# Mutating an antibody against a DapH/DapD/GlmU-related protein

The target is a DapH/DapD/GlmU-related protein from Anaerococcus, possibly a single domain of it. The binding site combines hydrophobic side chains on strands and loops with arginines and a short acidic helix.

Target sequence: MEYAYPINVGDNVWIGAGVTINPGVSIGENSVIGSSSVVTKDIPANSLAFGNPCRVIRKITEDDKLTNYNR

Starting antibody Fv, with heavy (VH) and light (VL) variable domains: VH: EVQLVESGGGLVQPGGSLRLSCAASGFTLSDFMIHWVRQAPGKGLEWVASIYEDVNFTSYADSVKGRFTISADTSKNTAYLQMNSLRAEDTAVYYCARTNFIYDPYSPRIDGMDYWGQGTLVTVSS VL: DIQMTQSPSSLSASVGDRVTITCRASQSLFSVLAWYQQKPGKAPKLLIYSAKNLYSGVPSRFSGSRSGTDFTLTISSLQPEDFATYYCQQLDLVSMLNTFGQGTKVEIK

Predicted complex (target, then binder):
Amino acid sequence: MEYAYPINVGDNVWIGAGVTINPGVSIGENSVIGSSSVVTKDIPANSLAFGNPCRVIRKITEDDKLTNYNR
Amino acid sequence: EVQLVESGGGLVQPGGSLRLSCAASGFTLSDFMIHWVRQAPGKGLEWVASIYEDVNFTSYADSVKGRFTISADTSKNTAYLQMNSLRAEDTAVYYCARTNFIYDPYSPRIDGMDYWGQGTLVTVSS
Amino acid sequence: DIQMTQSPSSLSASVGDRVTITCRASQSLFSVLAWYQQKPGKAPKLLIYSAKNLYSGVPSRFSGSRSGTDFTLTISSLQPEDFATYYCQQLDLVSMLNTFGQGTKVEIK
Repeated sequence: MEYAYPINVGDNVWIGAGVTINPGVSIGENSVIGSSSVVTKDIPANSLAFGNPCRVIRKITEDDKLTNYNR
Repeated sequence: EVQLVESGGGLVQPGGSLRLSCAASGFTLSDFMIHWVRQAPGKGLEWVASIYEDVNFTSYADSVKGRFTISADTSKNTAYLQMNSLRAEDTAVYYCARTNFIYDPYSPRIDGMDYWGQGTLVTVSS
Repeated sequence: DIQMTQSPSSLSASVGDRVTITCRASQSLFSVLAWYQQKPGKAPKLLIYSAKNLYSGVPSRFSGSRSGTDFTLTISSLQPEDFATYYCQQLDLVSMLNTFGQGTKVEIK
């Protein structure tokens, strides 16, 4: 019997170029995954993460956003 | 005392190669992101490459991609910049610097490049 | 591509003046910004990290602020030792690429 484990990505997640996400991984909302990362484990919400294997480096906050809404 | 010391600069012909070293002391190099930043004579700062050894991360500026390779030897607490196919526009003082990524769920921060070496001069000239 | 537009390229001011230097970020969705001081023949020194936070040991006359994509370094009362070139630097949190502004040379009249 064969299973394809789902990948779950929360709302407002930003994923850089060339990211690989293993089957069964969940990425919590508002997280930023740096380019060329290999995500092998779940990523909590509001995380900045990158690397191979991808590791949470710190929380990402509204102060990190460079948007027109941050006046 | 945190210290970074660059070495390996010198005079080299166009198309040549050179390897720079950044010896770290007072901290474990693999715990930090290490950068090479260069400054051509009379010019501004230009980021070249970064390595975060602990997560097998490297990145490069477009101007050097394919020609330069950043690496680290954690047993020697030293980062390297292998520079190949050197051009006149690569002439600069090369600094190494570090950035601390502080994980704290209540007070997240990324320090800037808080410690820099003294720089090593690379001159590419026929 | 990430661009940092730093202005002015140079300025002249007197001791005691309030000095303002600006960097504008473009084409990045998530970033952190730092400010550095560099004196001739020396490596840069970190002044401000994450746009507004004063680095340890930096005099309180230095401050950083942000409005949208515009970032500002302010020296509230210029001192003789503040003669230097100042650089902003952006780290894009998605690509992990770094970009320096072009620099601002501060000269005393």

Numbering is sequential along each chain. All structures, and all gains or losses in binding, are computed rather than measured.

At the start, VH loops surround target Phe50, and VH Asp54 forms a salt bridge with target Arg55. The first VL loop lies against target Trp14 and the stretch from Asp64 to Leu66, while the third reaches target Ser35, Leu48 and Phe50.

## Round 1: VL L29I and F30Y

What follows from a leucine isomer at 29 and an added hydroxyl at 30?

Result: Predicted binding is about the same, so the starting design stays. VL Ile29 keeps leucine's contact with target Trp14 and its backbone hydrogen bond to target Leu66. VL Tyr30 adds a hydrogen bond to target Asn12 and touches target Ile60 and Asp64, with no evident net benefit.

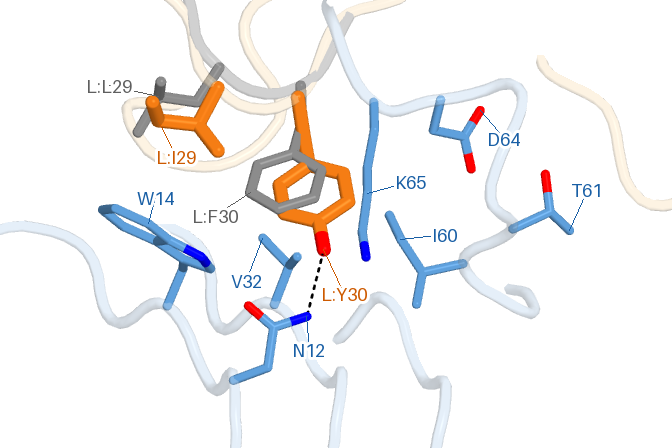
VL L29I and F30Y near target Asn12, Trp14 and Val32, with old side chains gray, new ones orange and target residues blue. Here and below, any dashes link polar atoms that lie close in one sampled model; the text counts only contacts that most of the models share.

## Round 2: VH I102E and VL S31A

How does the design respond to an acid in the third VH loop and one less hydroxyl in VL?

Result: Predicted binding is stronger, and both mutations are carried forward. VL Ala31 retains the backbone hydrogen bond to target Asp64 and gains nonpolar contact with target Leu66. VH Glu102 grazes target Arg55, where its charge may help. Elsewhere, VL Met96 reaches target Gly34, and VL Lys52 loses its salt bridge to target Asp63. Neither mutation can be credited alone.

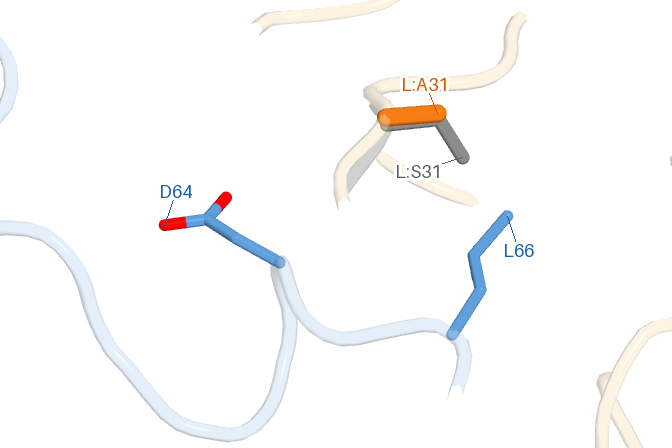
VL S31A beside target Asp64 and Leu66.

## Round 3: VL L93Y and V94M

What do two larger side chains do in the third VL loop?

Result: They are predicted to destabilize the complex and are dropped. VL Tyr93 stays against target Leu48, adding contact with Ile60 and a hydrogen bond to Asp64. VL Met94 reaches target Trp14 and Ile15. These extra contacts do not explain the loss, though crowding might.

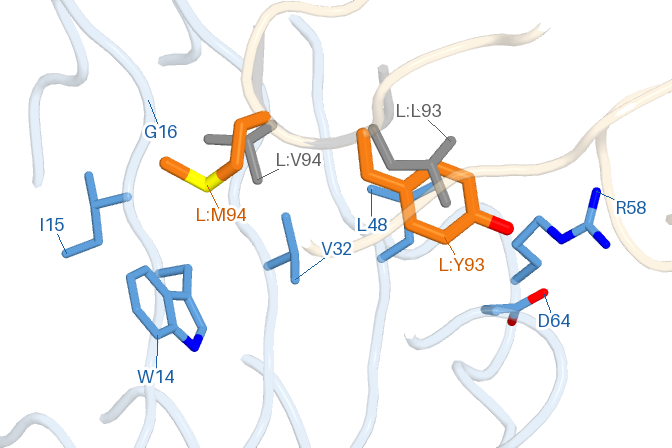
VL L93Y and V94M among target Trp14, Ile15, Leu48 and Asp64.

## Round 4: VH D54E and VL F30K

What happens when an acid lengthens and an aromatic ring gives way to lysine?

Result: Predicted binding is much weaker, and neither is kept. VH Glu54 preserves the salt bridge to target Arg55. VL Lys30 still meets target Trp14, Val32 and Lys65 but loses phenylalanine's contacts with Ile60 and Asp64. A positive charge in this largely hydrophobic patch is a plausible cost, although the longer acid may contribute.

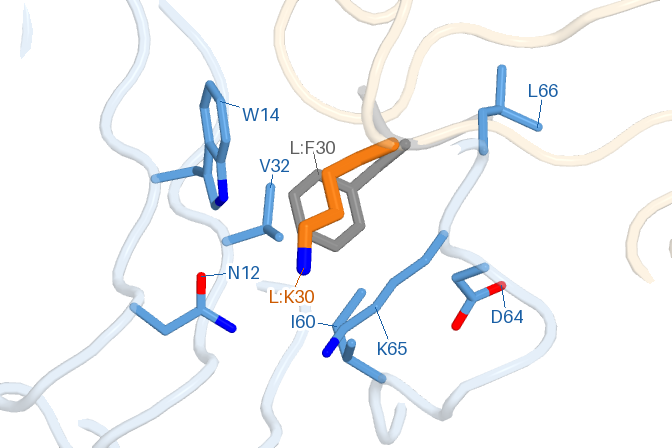
VL F30K near target Trp14, Val32, Ile60 and Lys65.

## Round 5: VL S28Y

Does an aromatic ring at the interface's edge make a difference?

Result: The mutation weakens predicted binding, so serine stays. VL Ser28 only brushes target Leu66, and tyrosine merely skims Leu66 and Thr67. The VL Lys52 salt bridge returns, while VL Met96 loses target Gly34. The ring seems to add bulk without finding a surface to cover.

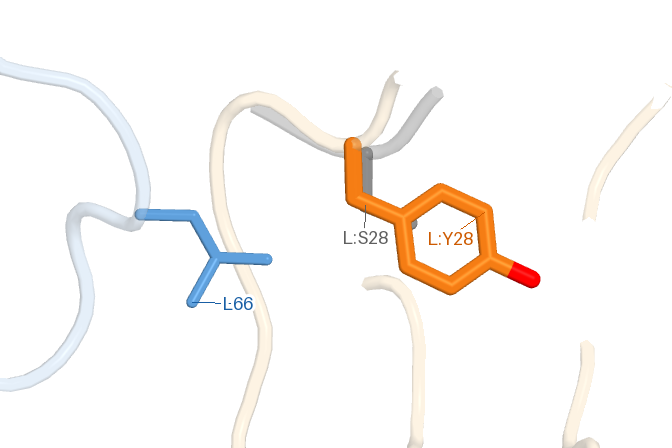
VL S28Y beside target Leu66.

## Round 6: VH Y52H and N56S

How do two smaller polar residues fare in the second VH loop?

Result: Predicted binding holds steady, and the pair is not adopted. VH His52 exchanges tyrosine's contact with target Phe50 for a hydrogen bond to target Arg55. VH Ser56 gives up the hydrogen bond to the backbone of target Asn52. The gain and losses may offset each other.

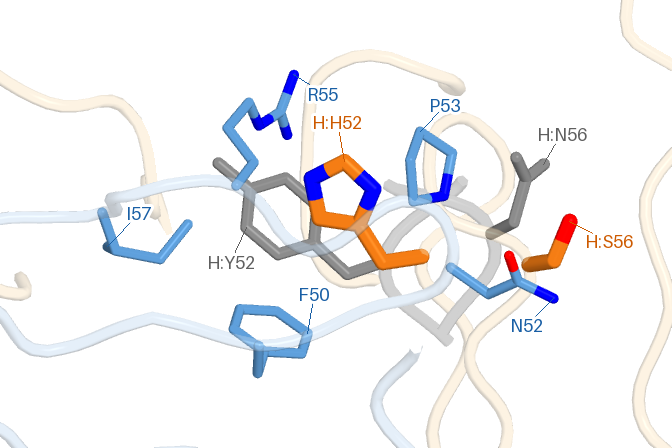
VH Y52H and N56S near target Phe50, Asn52 and Arg55.

## Round 7: VH E102T and VL V32I

What comes of removing a charge in VH while enlarging a valine in VL?

Result: Predicted stability is essentially unchanged, and the best design so far stands. VH Thr102 lacks even glutamate's faint contacts with target Arg55 and Ile57. VL Ile32, like valine, only grazes target Arg58 and Asp64. The VL Lys52 salt bridge reappears without an overall gain.

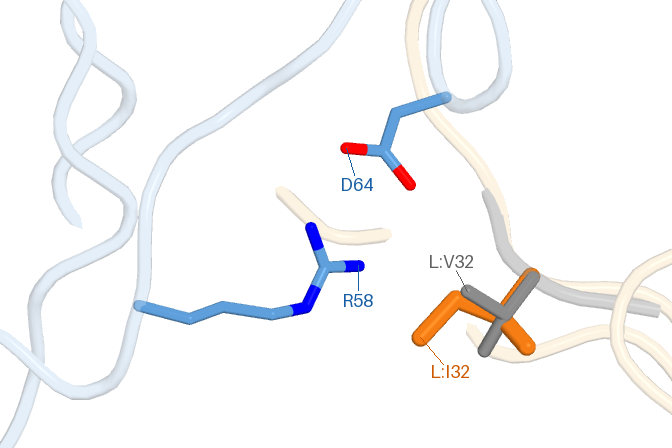
VL V32I near target Arg58 and Asp64.

## Round 8: VH F57Y and VL V94S

What is the effect of a new hydroxyl on each chain?

Result: The pair is predicted to destabilize the complex and is set aside. VH Tyr57 remains against target Phe50 and adds a hydrogen bond to the backbone of target Ser35. VL Ser94 keeps its backbone bonds to that serine and gains a hydrogen bond to target Trp14, while VL Met96 loses target Gly34. The new bonds may not repay the cost of stripping water from the hydroxyls.

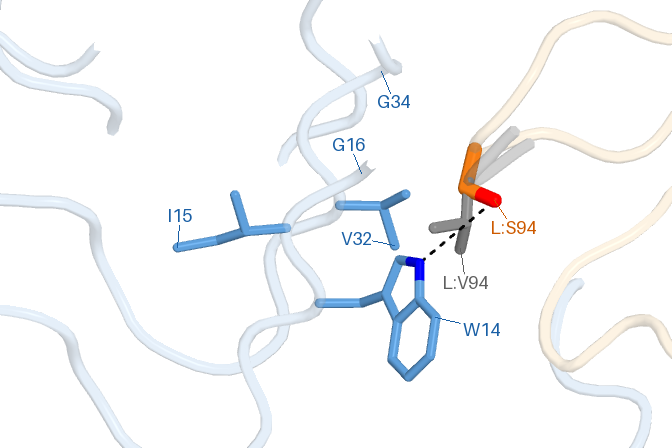
VL V94S near target Trp14, Ile15 and Gly34.

## Round 9: VH E102D

Does the length of this acid matter?

Result: Predicted binding is comparable, and glutamate remains. Aspartate makes no lasting contact with the target, but glutamate only skirts target Arg55 and Ile57, so there is probably little to lose.

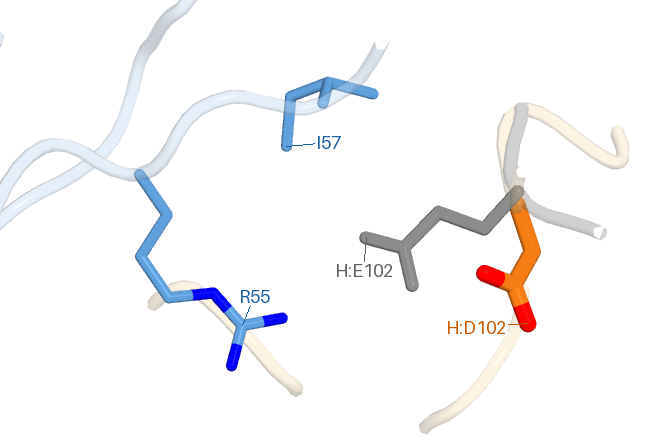
VH E102D near target Arg55 and Ile57.

## Round 10: VL L29I and V32I

What happens when these two isoleucines appear together?

Result: They are predicted to stabilize the complex, and both join the best design so far. VL Ile29 meets target Trp14 and Leu66 as leucine does, and VL Ile32 stays at the fringe of target Arg58 and Asp64. The contacts leave the gain unexplained; a subtle change in loop shape is one possibility.

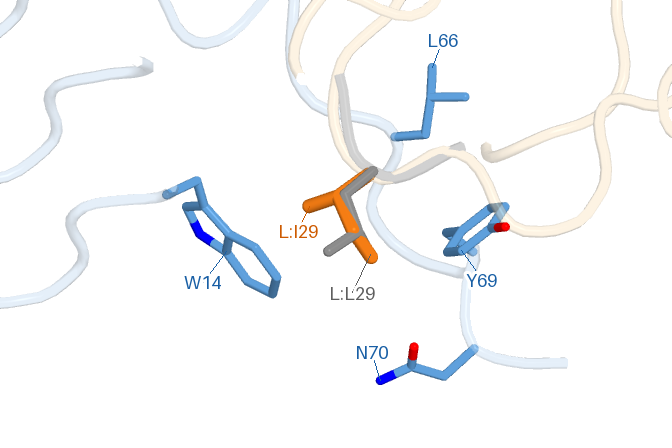
VL L29I beside target Trp14 and Leu66.

## Round 11: VL S28K

How does a long, positive side chain fare at the rim?

Result: Predicted binding is weaker, and serine is retained. Both residues make only glancing contact with target Leu66, which offers no explanation. Since tyrosine also loses here, the loop may prefer a small residue.

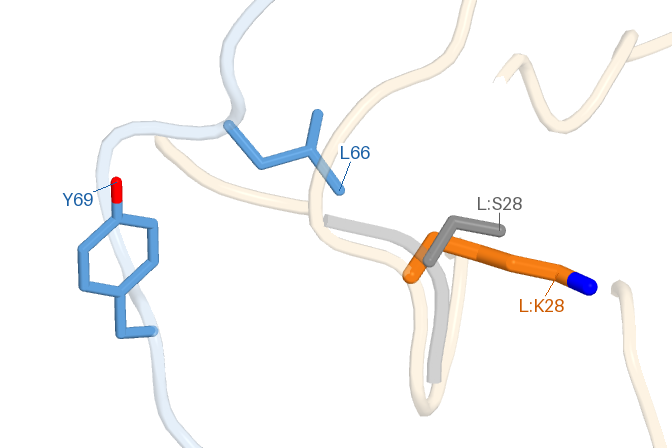
VL S28K near target Leu66 and Tyr69.

## Round 12: VH N56E and F57H

What do an acid and a polar ring do in the second VH loop?

Result: They are predicted to destabilize the complex greatly and are discarded. VH Glu56 loses the hydrogen bond to the backbone of target Asn52. VH His57 still touches target Phe50 but is a less hydrophobic partner. Round 6 loses the same bond without penalty, so the new charge or the histidine is the likelier cause.

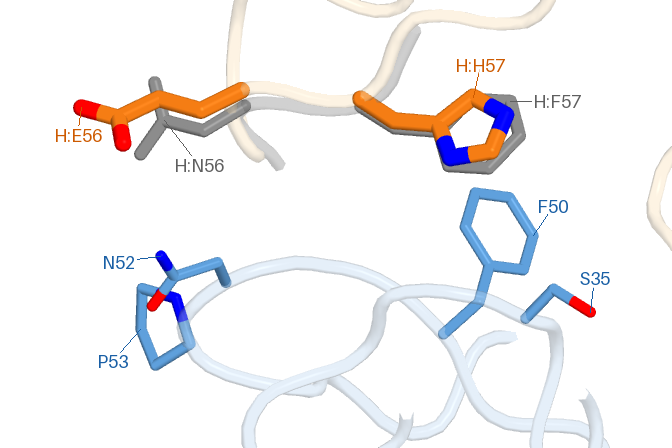
VH N56E and F57H near target Ser35, Phe50 and Asn52.

## Round 13: VH Y103F and VL F30M

What if a VH tyrosine loses its hydroxyl and a VL ring becomes a flexible chain?

Result: The complex is predicted to be less stable, so neither is kept. VH Phe103 loses tyrosine's slight contacts with target Ile57 and Arg58. VL Met30 no longer meets target Trp14 or Asp64, although VL Val94 now touches that tryptophan. Losing the aromatic pairing is a reasonable, unisolated explanation.

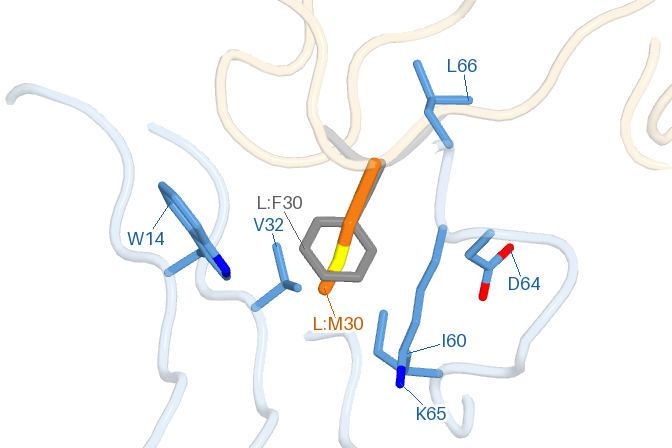
VL F30M among target Trp14, Val32, Ile60 and Lys65.

## Round 14: VL L93W and M96T

How does the third VL loop respond to more bulk at 93 and less at 96?

Result: Predicted binding is far weaker, and the pair is dropped. VL Trp93 keeps target Leu48 but loses Asp64, while VL Thr96 keeps target Gly34 but loses Phe50. A new salt bridge between VH Asp111 and target Arg58 apparently cannot make up for the poorer fit.

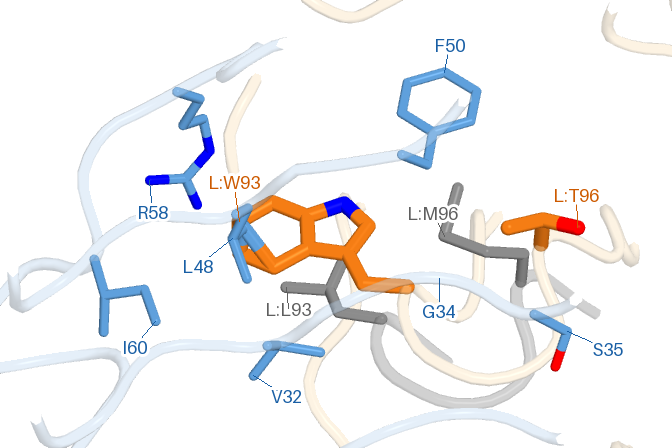
VL L93W and M96T near target Gly34, Leu48 and Phe50.

## Round 15: VH F101L

What changes when leucine replaces a ring in the third VH loop?

Result: Predicted binding is stronger, and the mutation is carried forward. VH Phe101 rests against target Ile57, whereas leucine lies against target Phe50, and VH Glu102 now settles onto that isoleucine. The smaller side chain may fit the hydrophobic cluster better while making room for its neighbor.

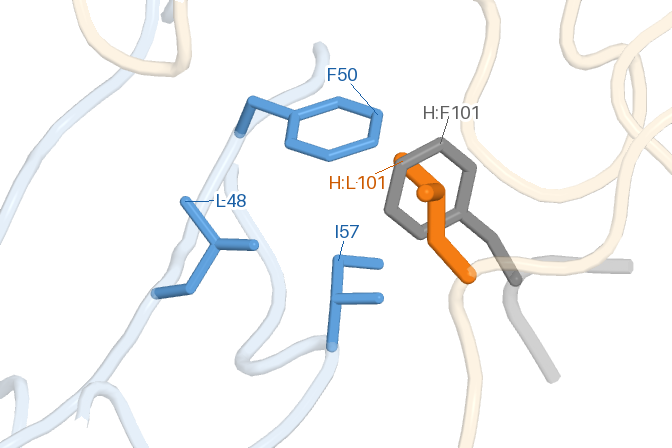
VH F101L near target Leu48, Phe50 and Ile57.

## Round 16: VH N56R and VL L93Y

What does tyrosine at VL 93 do alongside an arginine in VH?

Result: The pair sharply weakens predicted binding and is not kept. VH Arg56 preserves the bond to the backbone of target Asn52. VL Tyr93 adds hydrogen bonds to target Arg58 and Asp64, and salt bridges form elsewhere, but VL Phe30 loses target Asp64. The contacts hardly explain so large a drop, though bulk at 93 again accompanies a loss.

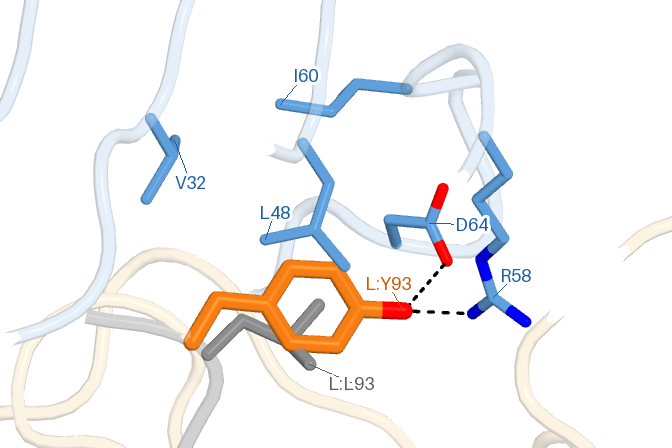
VL L93Y near target Leu48, Arg58 and Asp64.

## Round 17: VL I29L

Does restoring the original leucine matter?

Result: Predicted binding is little changed, so isoleucine stays. Both residues touch target Trp14 and bond through the backbone to target Leu66. This hints that VL Ile32 matters more in round 10, although it brings no gain alongside VH E102T in round 7.

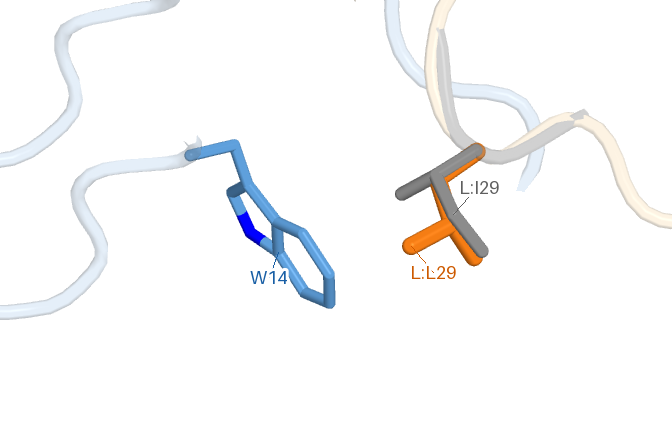
VL I29L beside target Trp14.

## Round 18: VL F30Y

What does this hydroxyl do on its own?

Result: It leaves predicted stability about level, and phenylalanine is retained. Tyrosine keeps all the ring's contacts and adds a hydrogen bond to target Asn12. As in round 1, the ring seems to supply what matters.

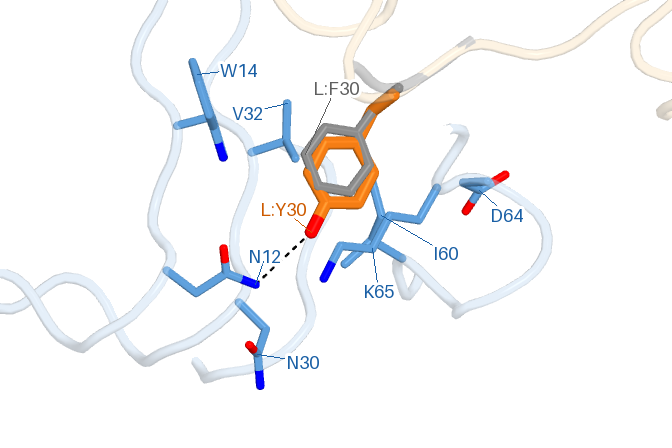
VL F30Y among target Asn12, Trp14, Val32 and Ile60.

## The final design

The best design overall comes from round 15 and carries VH F101L and I102E with VL L29I, S31A and V32I. Its predicted binding is much stronger than the starting design's, and its interface is modelled with confidence.

Final sequences: VH: EVQLVESGGGLVQPGGSLRLSCAASGFTLSDFMIHWVRQAPGKGLEWVASIYEDVNFTSYADSVKGRFTISADTSKNTAYLQMNSLRAEDTAVYYCARTNLEYDPYSPRIDGMDYWGQGTLVTVSS VL: DIQMTQSPSSLSASVGDRVTITCRASQSIFAILAWYQQKPGKAPKLLIYSAKNLYSGVPSRFSGSRSGTDFTLTISSLQPEDFATYYCQQLDLVSMLNTFGQGTKVEIK

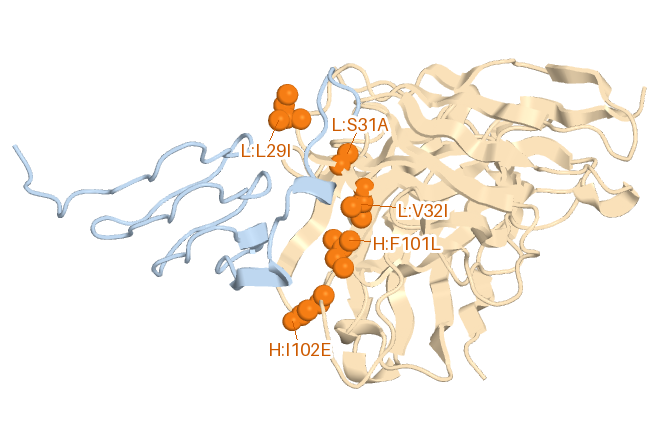
The final complex, with the target pale blue, the binder pale orange and side chains that differ from the start as orange spheres.

## What this target wants from a binder

The predictions favor hydrophobic cover for target Phe50, supplied by VH Met33, Tyr52, Val55, Phe57 and Leu101 and by VL Met96. Leucine at VH 101 is the only gain traced to a single mutation. Nearby, VH Asp54 and Glu102 both form salt bridges with target Arg55 in the final model, though position 102 tolerates other residues in earlier designs.

Against target Trp14 and Val32, the predictions favor phenylalanine or tyrosine at VL 30, next to leucine or isoleucine at 29. Alanine at VL 31 and isoleucine at 32 each belong to a favorable pair. Backbone hydrogen bonds from VL 29, 31 and 94 anchor the loops, and VL framework residues Arg66, Thr69 and Phe71 surround target Leu66.

The models disfavor large residues at VL 28. With less certainty, because these mutations come in pairs, they also disfavor large aromatics at VL 93, nonaromatic residues at VL 30, replacing VL Val94 or Met96, and more polar rings at VH 57 or charges at VH 56. Overall, they reward well-fitting nonpolar side chains more reliably than extra hydrogen bonds or salt bridges.